Nanobody substitutions against a TfoX/Sxy family protein

The target is a TfoX/Sxy family protein, or possibly one domain of it, from an uncultured Thiothrix species. The binder, a nanobody, sits on a mostly helical patch of its surface.

Target sequence: MSNYSEYALYLLEQLEVLGGIQMKRMFGGVCFTQYGLAFAIMPNEGLYFVVDELTRPQYEAYGMSCFAYDTKKSRVQVRRYFAVPEEVLADHGILLRWAKAAIQSARNTPTKASKRKAIQL

Starting nanobody: QVQLQESGGGLVQPGGSLRLSCAASGSIFSIFLMGWYRQVPGKERELVATINSAGKTYFADSARGRFTISRGNAKNTVYLQMNNLKPEDTAVYYCWSLSRERGPIATWGQGTQVTVSS

This is the structural model for those sequences.
């Protein structure tokens, strides 16, 4: 039995043309990185891309929401990651351009972990 | 590569109607989503409505039921029909679009003023 879903493996294949793409396990799902920089997550079978102030409105215009999960105390919203619209997923060329934009958003809005990695490189 | 030009704004009484138009030019065959945002001075812009290349529409809650969005026969023109207008609909209305080659980076028009006032 594969450790990754068929859909996750399909997305990896689609994204590999960008170069330096890796898929890694995360809590209950997968994370996609380019040269170690995280730009996408699949916490379940839904794909989410990193957004910034320039790109977030376009996801919202599709009615997409940020990734969210429940804890014992509250619902946590992860506003860094927004669901990828079905129309984007359905077109390889559009998907790649949105993935490139997510990578750029990740570069422009580094987390503590990604800052440390960028310095080493 | 895409330019957007709005028209149809103006002054209207409460309960009235307006039809906004947005004409796209340039690389129009790559456009796959068009729509409208609006902005009240001093506030963040907000989504009003969108329409994709297949004619599927999406509306913000504030617009649902009162506004409709449609495309012209050529897919380079979009219309926003606004009915039963209220003073809170007063804003600058911006056309915007997404095209295949730009990813999630929108093209914006210059805006058209809509004023709902007696």
């Amino acid at each position: 039995m594969s450790n990754y879903s068929e859909y996750a493996l399909y997305l990896l294949e689609q994204l590999e043309v960008l170069g330096g793409i890796q898929m890694k396990r995360m809590f209950g799902g997968v994370c996609f990185t380019q040269y170690g920089l995280a730009f996408a997550i699949m916490p379940n079978e839904g794909l989410y891309f990193v957004v910034d102030e320039l790109t977030r409105p376009q996801y919202e215009a599709y009615g997409m929401s940020c990734f969210a999960y429940d804890t014992k105390k509250s619902r946590v919203q992860v506003r860094r990651y927004f669901a990828v619209p079905e129309e984007v997923l359905a077109d390889h060329g559009i998907l790649l351009r949105w993935a490139k934009a997510a990578i750029q958003s990740a570069r422009n809005t580094p987390t503590k972990a990604s800052k440390r990695k960028a310095i080493q490189l | 590569q895409v330019q957007l030009q709005e028209s149809g704004g103006g002054l209207v009484q409460p309960g009235g109607s307006l039809r906004l138009s947005c004409a796209a030019s340039g690389s129009i065959f790559s456009i796959f989503l068009m729509g409208w945002y609006r902005q009240v001075p001093g506030k963040e812009r907000e989504l009003v409505a969108t329409i994709n290349s297949a004619g599927k529409t999406y509306f913000a809650d504030s617009a649902r039921g009162r506004f409709t969005i449609s495309r012209g026969n050529a897919k380079n023109t979009v219309y926003l029909q606004m009915n039963n207008l209220k003073p809170e609909d007063t804003a600058v209305y911006y056309c915007w679009s997404l095209s295949r080659e730009r990813g999630p980076i929108a093209t914006w028009g210059q805006g058209t003023q809509v004023t709902v006032s007696s």

The site includes target P57, Q58, E60, A61 and Y62 in one stretch, and E87, I94, R97, W98 and A101 further along. Numbering is sequential along each chain and follows no antibody scheme. All structures and binding outcomes here are computed predictions, with nothing measured in an assay. Each candidate is compared with the parent sequence, the best design so far, and substitutions always refer to the binder.

1. S53 in CDR2 grazes target E87. Is the S53→D variant predicted to bind worse? Result: Yes, worse. No reliable pose emerges, possibly because the new carboxylate repels E87.

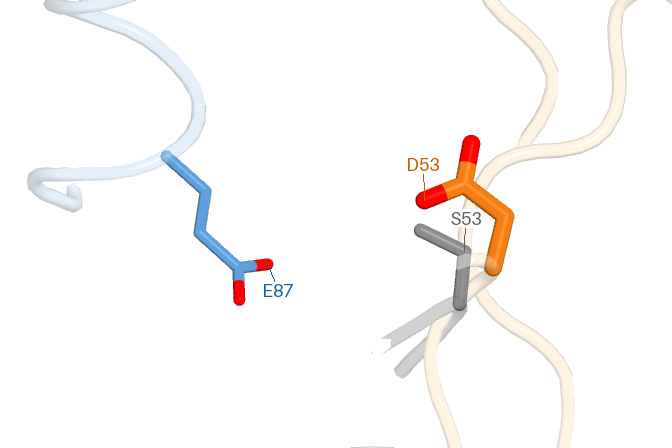
S53→D beside target E87, with the old side chain gray, the new one orange and target residues blue. Each close-up shows one of several predicted models, with close polar atoms joined by dashes; a bond that most other predictions lack is treated as absent in the text.

2. L33 in CDR1 rests against target Y62. Is the target expected to be bound less tightly after L33→A? Result: No, more tightly, and A33 is carried forward. Alanine still contacts Y62, which suggests that leucine is bulkier than this spot needs.

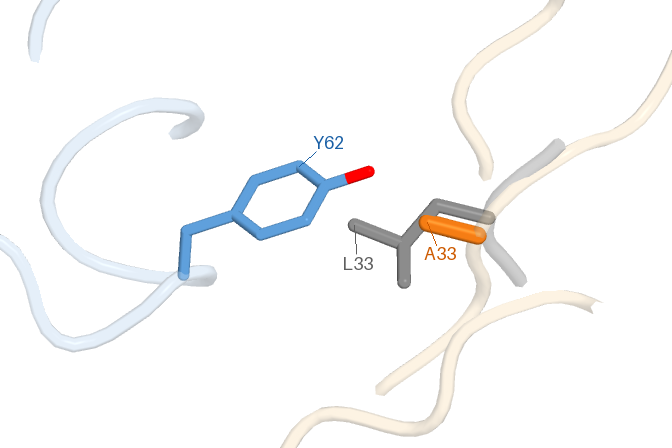
L33→A beside target Y62.

3. R100 in CDR3 lies against target I94. Would R100→D be worth keeping? Result: No, predicted binding declines sharply. The binder cannot be placed with confidence. In this parent, short, charged aspartate may be a poor replacement for arginine's long chain against hydrophobic I94.

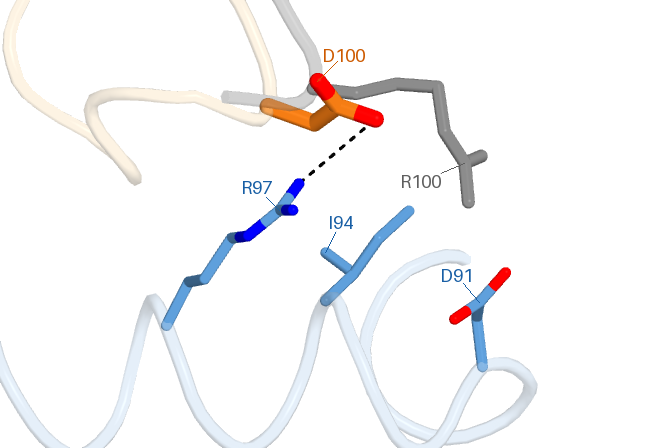
R100→D with target D91, I94 and R97.

4. A106 in CDR3 sits against target Q58. Is the A106→Q variant predicted to bind worse? Result: Yes, far worse. The pose becomes uncertain, perhaps because glutamine is too long for the space beside Q58.

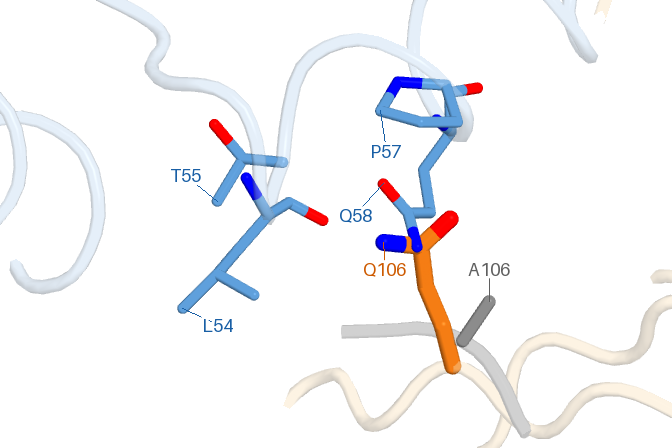
A106→Q laid onto the parent's pose, with target L54, T55, P57 and Q58.

5. In CDR3, R100 contacts target I94 and I105 contacts target L54. Is the target expected to be bound less tightly after R100→M + I105→M? Result: Yes, much less tightly. No dependable pose remains to explain the loss, and neither methionine can be blamed alone.

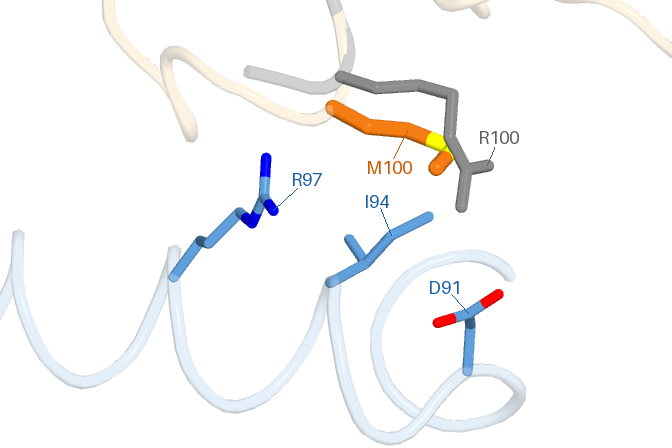
R100→M with target D91, I94 and R97.

6. W96 in CDR3 leans on target A61. Would W96→A be worth adopting? Result: No, computed binding falls steeply. The complex has no settled arrangement, probably because a methyl group cannot fill the space the indole leaves.

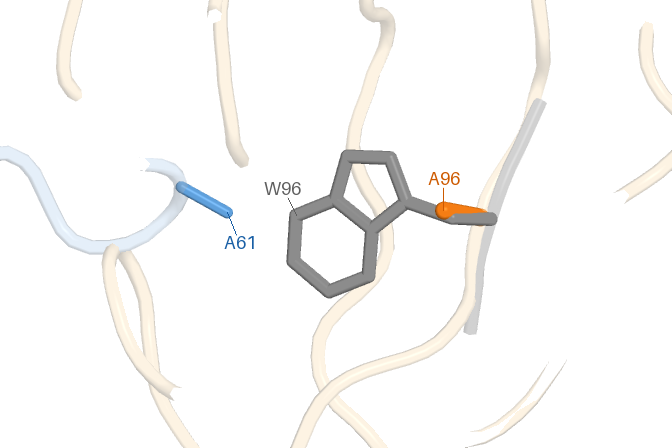
W96→A laid onto the parent's pose, with target A61.

7. F32 in CDR1 meets target Y62. Is the F32→A variant predicted to bind worse? Result: Yes, worse. Its placement is unreliable, and the likely cost is lost hydrophobic cover around Y62.

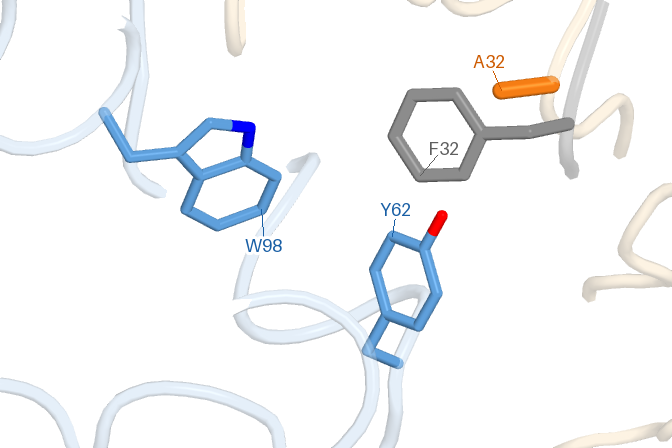
F32→A with target Y62 and W98.

8. N52 in CDR2 only brushes target E87, and R102 in CDR3 has no stable target contact. Is the target expected to be bound less tightly after N52→T + R102→G? Result: No, much more tightly, and both join the parent sequence. T52 rests on target Y62, while G102 still has no steady partner. Binder P104 gains contact with target Y59, and binder E101 loses its backbone hydrogen bond to target R97. Threonine's methyl group may suit the aromatic ring, or glycine may let CDR3 settle differently; the effects cannot be separated.

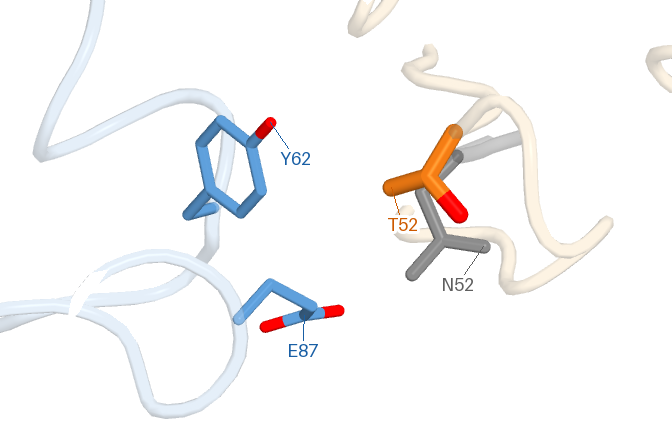
N52→T with target Y62 and E87.

9. Binder F32 now contacts target Y62, E87, V88 and I94. Y58 in CDR2 touches target Y62 and hydrogen-bonds to E87, while L98 in CDR3 meets target Q58. Would F32→L + Y58→F + L98→A be worth keeping? Result: No, predicted binding declines. L32 retains only target I94, F58 touches target Y62 and G63 without the hydrogen bond, and A98 still meets target Q58. Binder T52 loses target Y62. Reduced packing may outweigh two gains: a salt bridge from binder K56 to target E87, and the restored bond from binder E101 to target R97. No single substitution is shown to be responsible.

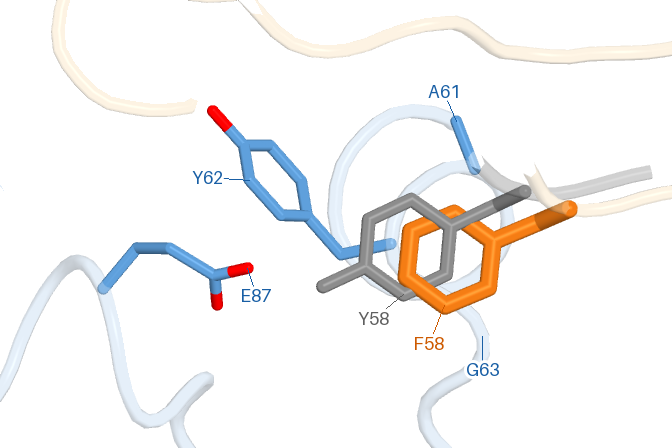
Y58→F with target A61, Y62, G63 and E87.

10. Binder Y58 engages target Y62 and E87, binder R100 touches target I94 and forms a salt bridge with D91, and binder A106 meets target Q58. Is the Y58→N + R100→D + A106→N variant predicted to bind worse? Result: No, better, and all three are kept. N58 hydrogen-bonds to the backbone of target E60, D100 lies against target R97 in a salt bridge, and N106 hydrogen-bonds to the backbone and side chain of target Q58. Binder E44 and K56 gain salt bridges to target R79 and E87, respectively, and binder L47 moves from target A61 to E60. Binder F32 loses target E87, and binder A33 loses its packing on target Y62. R100→D alone hurts in candidate 3, so aspartate may need this shifted interface to be useful.

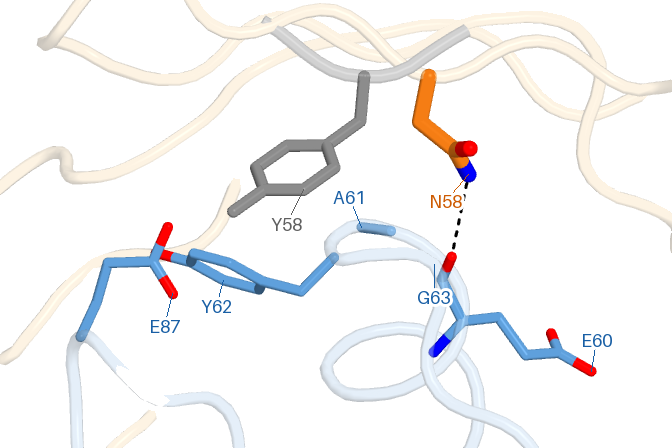
Y58→N with target E60, A61, Y62, G63 and E87.

11. I28 in CDR1 makes no lasting target contact. Is the target expected to be bound less tightly after I28→T? Result: No, about equally tightly, and the parent sequence stays. T28 also lacks a steady partner, which probably explains the indifference.

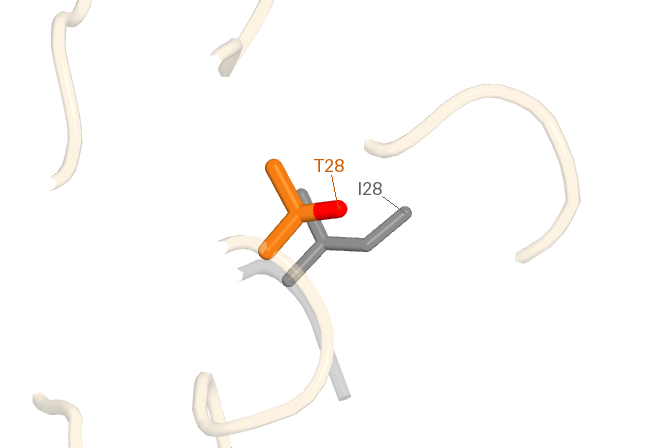
I28→T, with no target residue near enough to draw.

12. Binder N58 hydrogen-bonds to the backbone of target E60. Would N58→Q be worth adopting? Result: No, modelled binding drops sharply. The glutamine rests on target A61 instead. Binder E44 loses its salt bridge to target R79, although binder N106 gains a bond to the backbone of target L54. The extra methylene probably carries the amide past its partner.

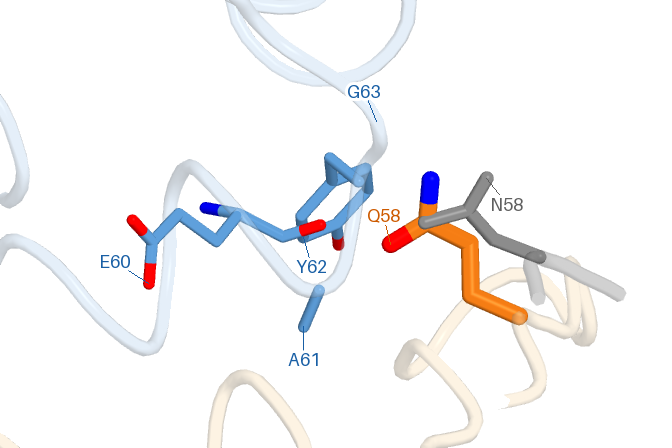
N58→Q with target E60, A61, Y62 and G63.

13. Binder L98 nestles against target Q58 and W98. Is the L98→S variant predicted to bind worse? Result: Yes, far worse. No trustworthy pose results. Small, polar serine presumably cannot cover the target tryptophan as leucine does.

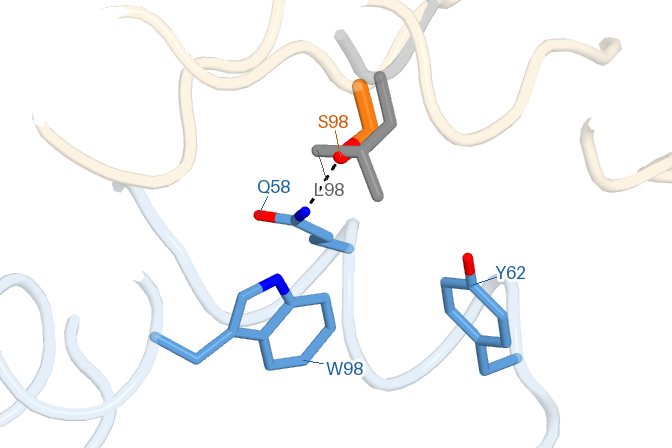
L98→S with target Q58, Y62 and W98.

14. Binder F32 now only skims target Y62. Is the target expected to be bound less tightly after F32→M? Result: No, more tightly, and M32 is carried forward. It settles against target I94, perhaps because a flexible hydrophobic chain reaches a surface that the rigid ring now misses.

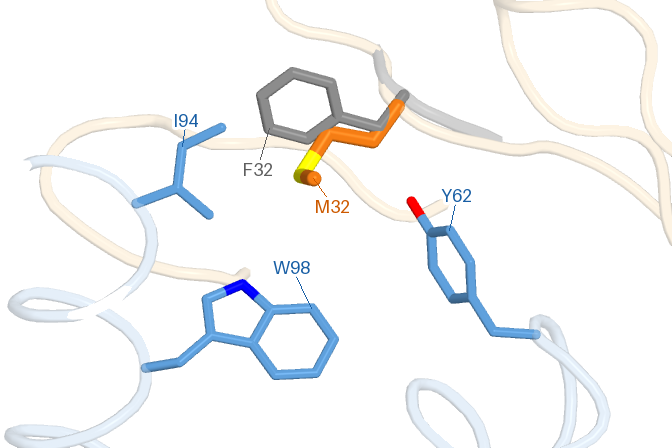
F32→M with target Y62, I94 and W98.

15. Binder D100 lies against target R97 and pairs with its charge. Would D100→W be worth keeping? Result: No, predicted binding declines greatly. The binder's position becomes uncertain. Tryptophan cannot form the salt bridge, and its bulk may also crowd the site.

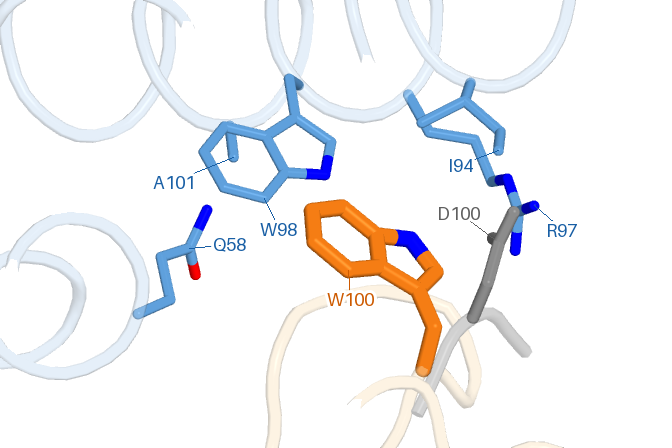
D100→W with target Q58, I94, R97, W98 and A101.

16. P104 in CDR3 fits against target Q58, R97, W98 and A101. Is the P104→D variant predicted to bind worse? Result: Yes, far worse. D104 holds no steady contact. Binder D100 trades its packing on target R97 for a backbone hydrogen bond, and binder L98 gains target Y62. A carboxylate probably suits this largely nonpolar spot poorly, and the loop may miss proline's rigidity.

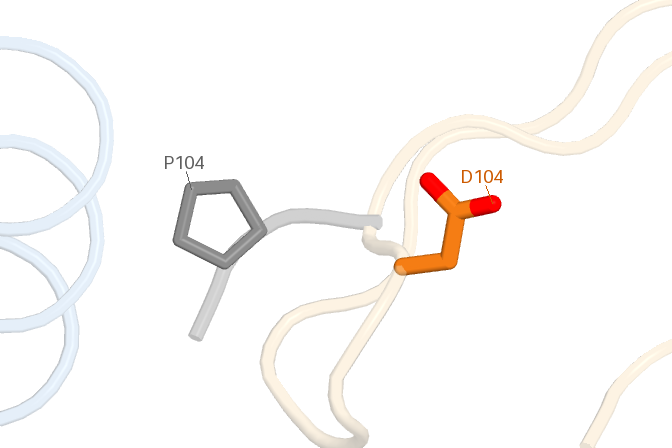
P104→D with the old binder laid onto the new pose and no target residue near enough to draw.

17. Binder L98 contacts target Q58 and W98. Is the target expected to be bound less tightly after L98→R? Result: Yes, much less tightly. There is no convincing pose. Together with the serine result, this suggests a need for nonpolar character that length cannot replace.

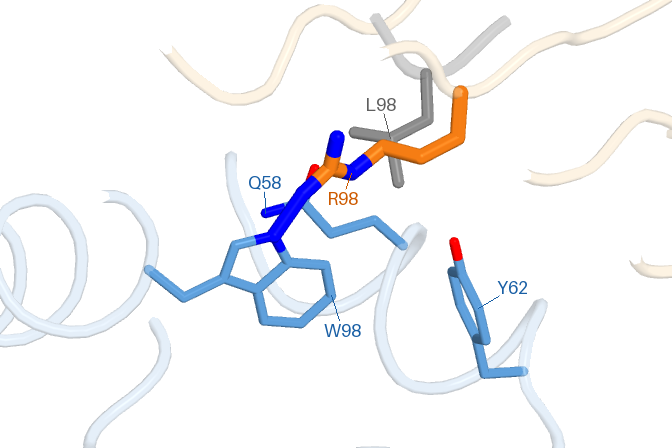
L98→R with target Q58, Y62 and W98.

18. Binder W96 now spans target P57, Q58 and A61. Would W96→S be worth adopting? Result: No, computed binding declines. S96 has no stable contact. Binder Y37 switches its hydrogen bond from the backbone of target P57 to E60, while binder L47 and K56 lose target E60 and E87, respectively. Binder N58 and L98 pick up target G63 and Y62, apparently too little to replace the broad ring.

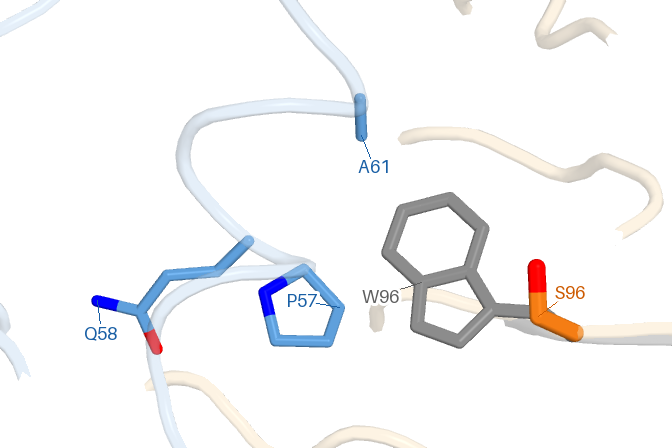
W96→S with target P57, Q58 and A61.

19. Binder A33 makes only glancing contact with target Y62. Is the A33→L variant predicted to bind worse? Result: Yes, far worse. L33 touches target A61 and Y62. Binder L47 moves from target E60 to A61, binder N58 bonds to the A61 backbone, and binder L98 gains target Y62. However, binder Y37 and W96 lose their packing on target P57, so leucine's bulk may lever them out of place.

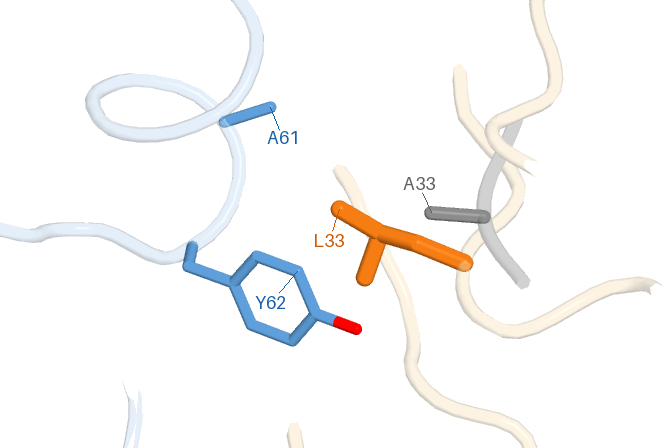
A33→L with target A61 and Y62.

The best design is candidate 14, which carries F32→M + L33→A + N52→T + Y58→N + R100→D + R102→G + A106→N. It is predicted to bind far better than the starting nanobody, with a confidently modelled interface.

Final nanobody: QVQLQESGGGLVQPGGSLRLSCAASGSIFSIMAMGWYRQVPGKERELVATITSAGKTNFADSARGRFTISRGNAKNTVYLQMNNLKPEDTAVYYCWSLSDEGGPINTWGQGTQVTVSS

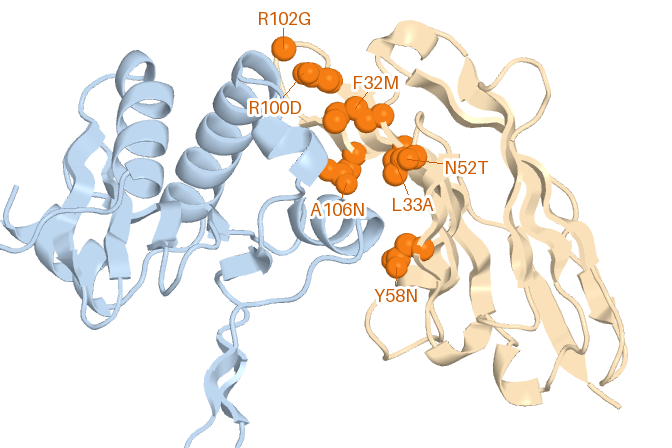
The final complex, with the target pale blue, the binder pale orange and side chains that differ from the start as orange spheres.

The predictions favor a nonpolar core in CDR3: W96 across target P57, Q58 and A61, L98 against target Q58 and W98, and P104 against target Q58, R97, W98 and A101. In CDR1 they favor flexible, hydrophobic M32 on target I94 and a small residue at 33. Binder Y37 and W108 on target P57, L47 on target E60 and T50 on target A61 support this core, though none is varied here.

Around the core, the favored design uses short polar side chains: N58 to the backbone of target E60, N106 to target Q58, D100 to target R97 and T52 on target Y62. These arrive in combinations, so their individual contributions are less certain, and D100 appears to depend on its surroundings. Binder K56 supplies a positive partner for target E87. The predictions disfavor shrinking binder positions 32 or 96 to very small residues, placing polar or charged groups at 98, introducing aspartate at 53 or 104, using glutamine at 58 or 106, and adding bulk with leucine at 33 or tryptophan at 100.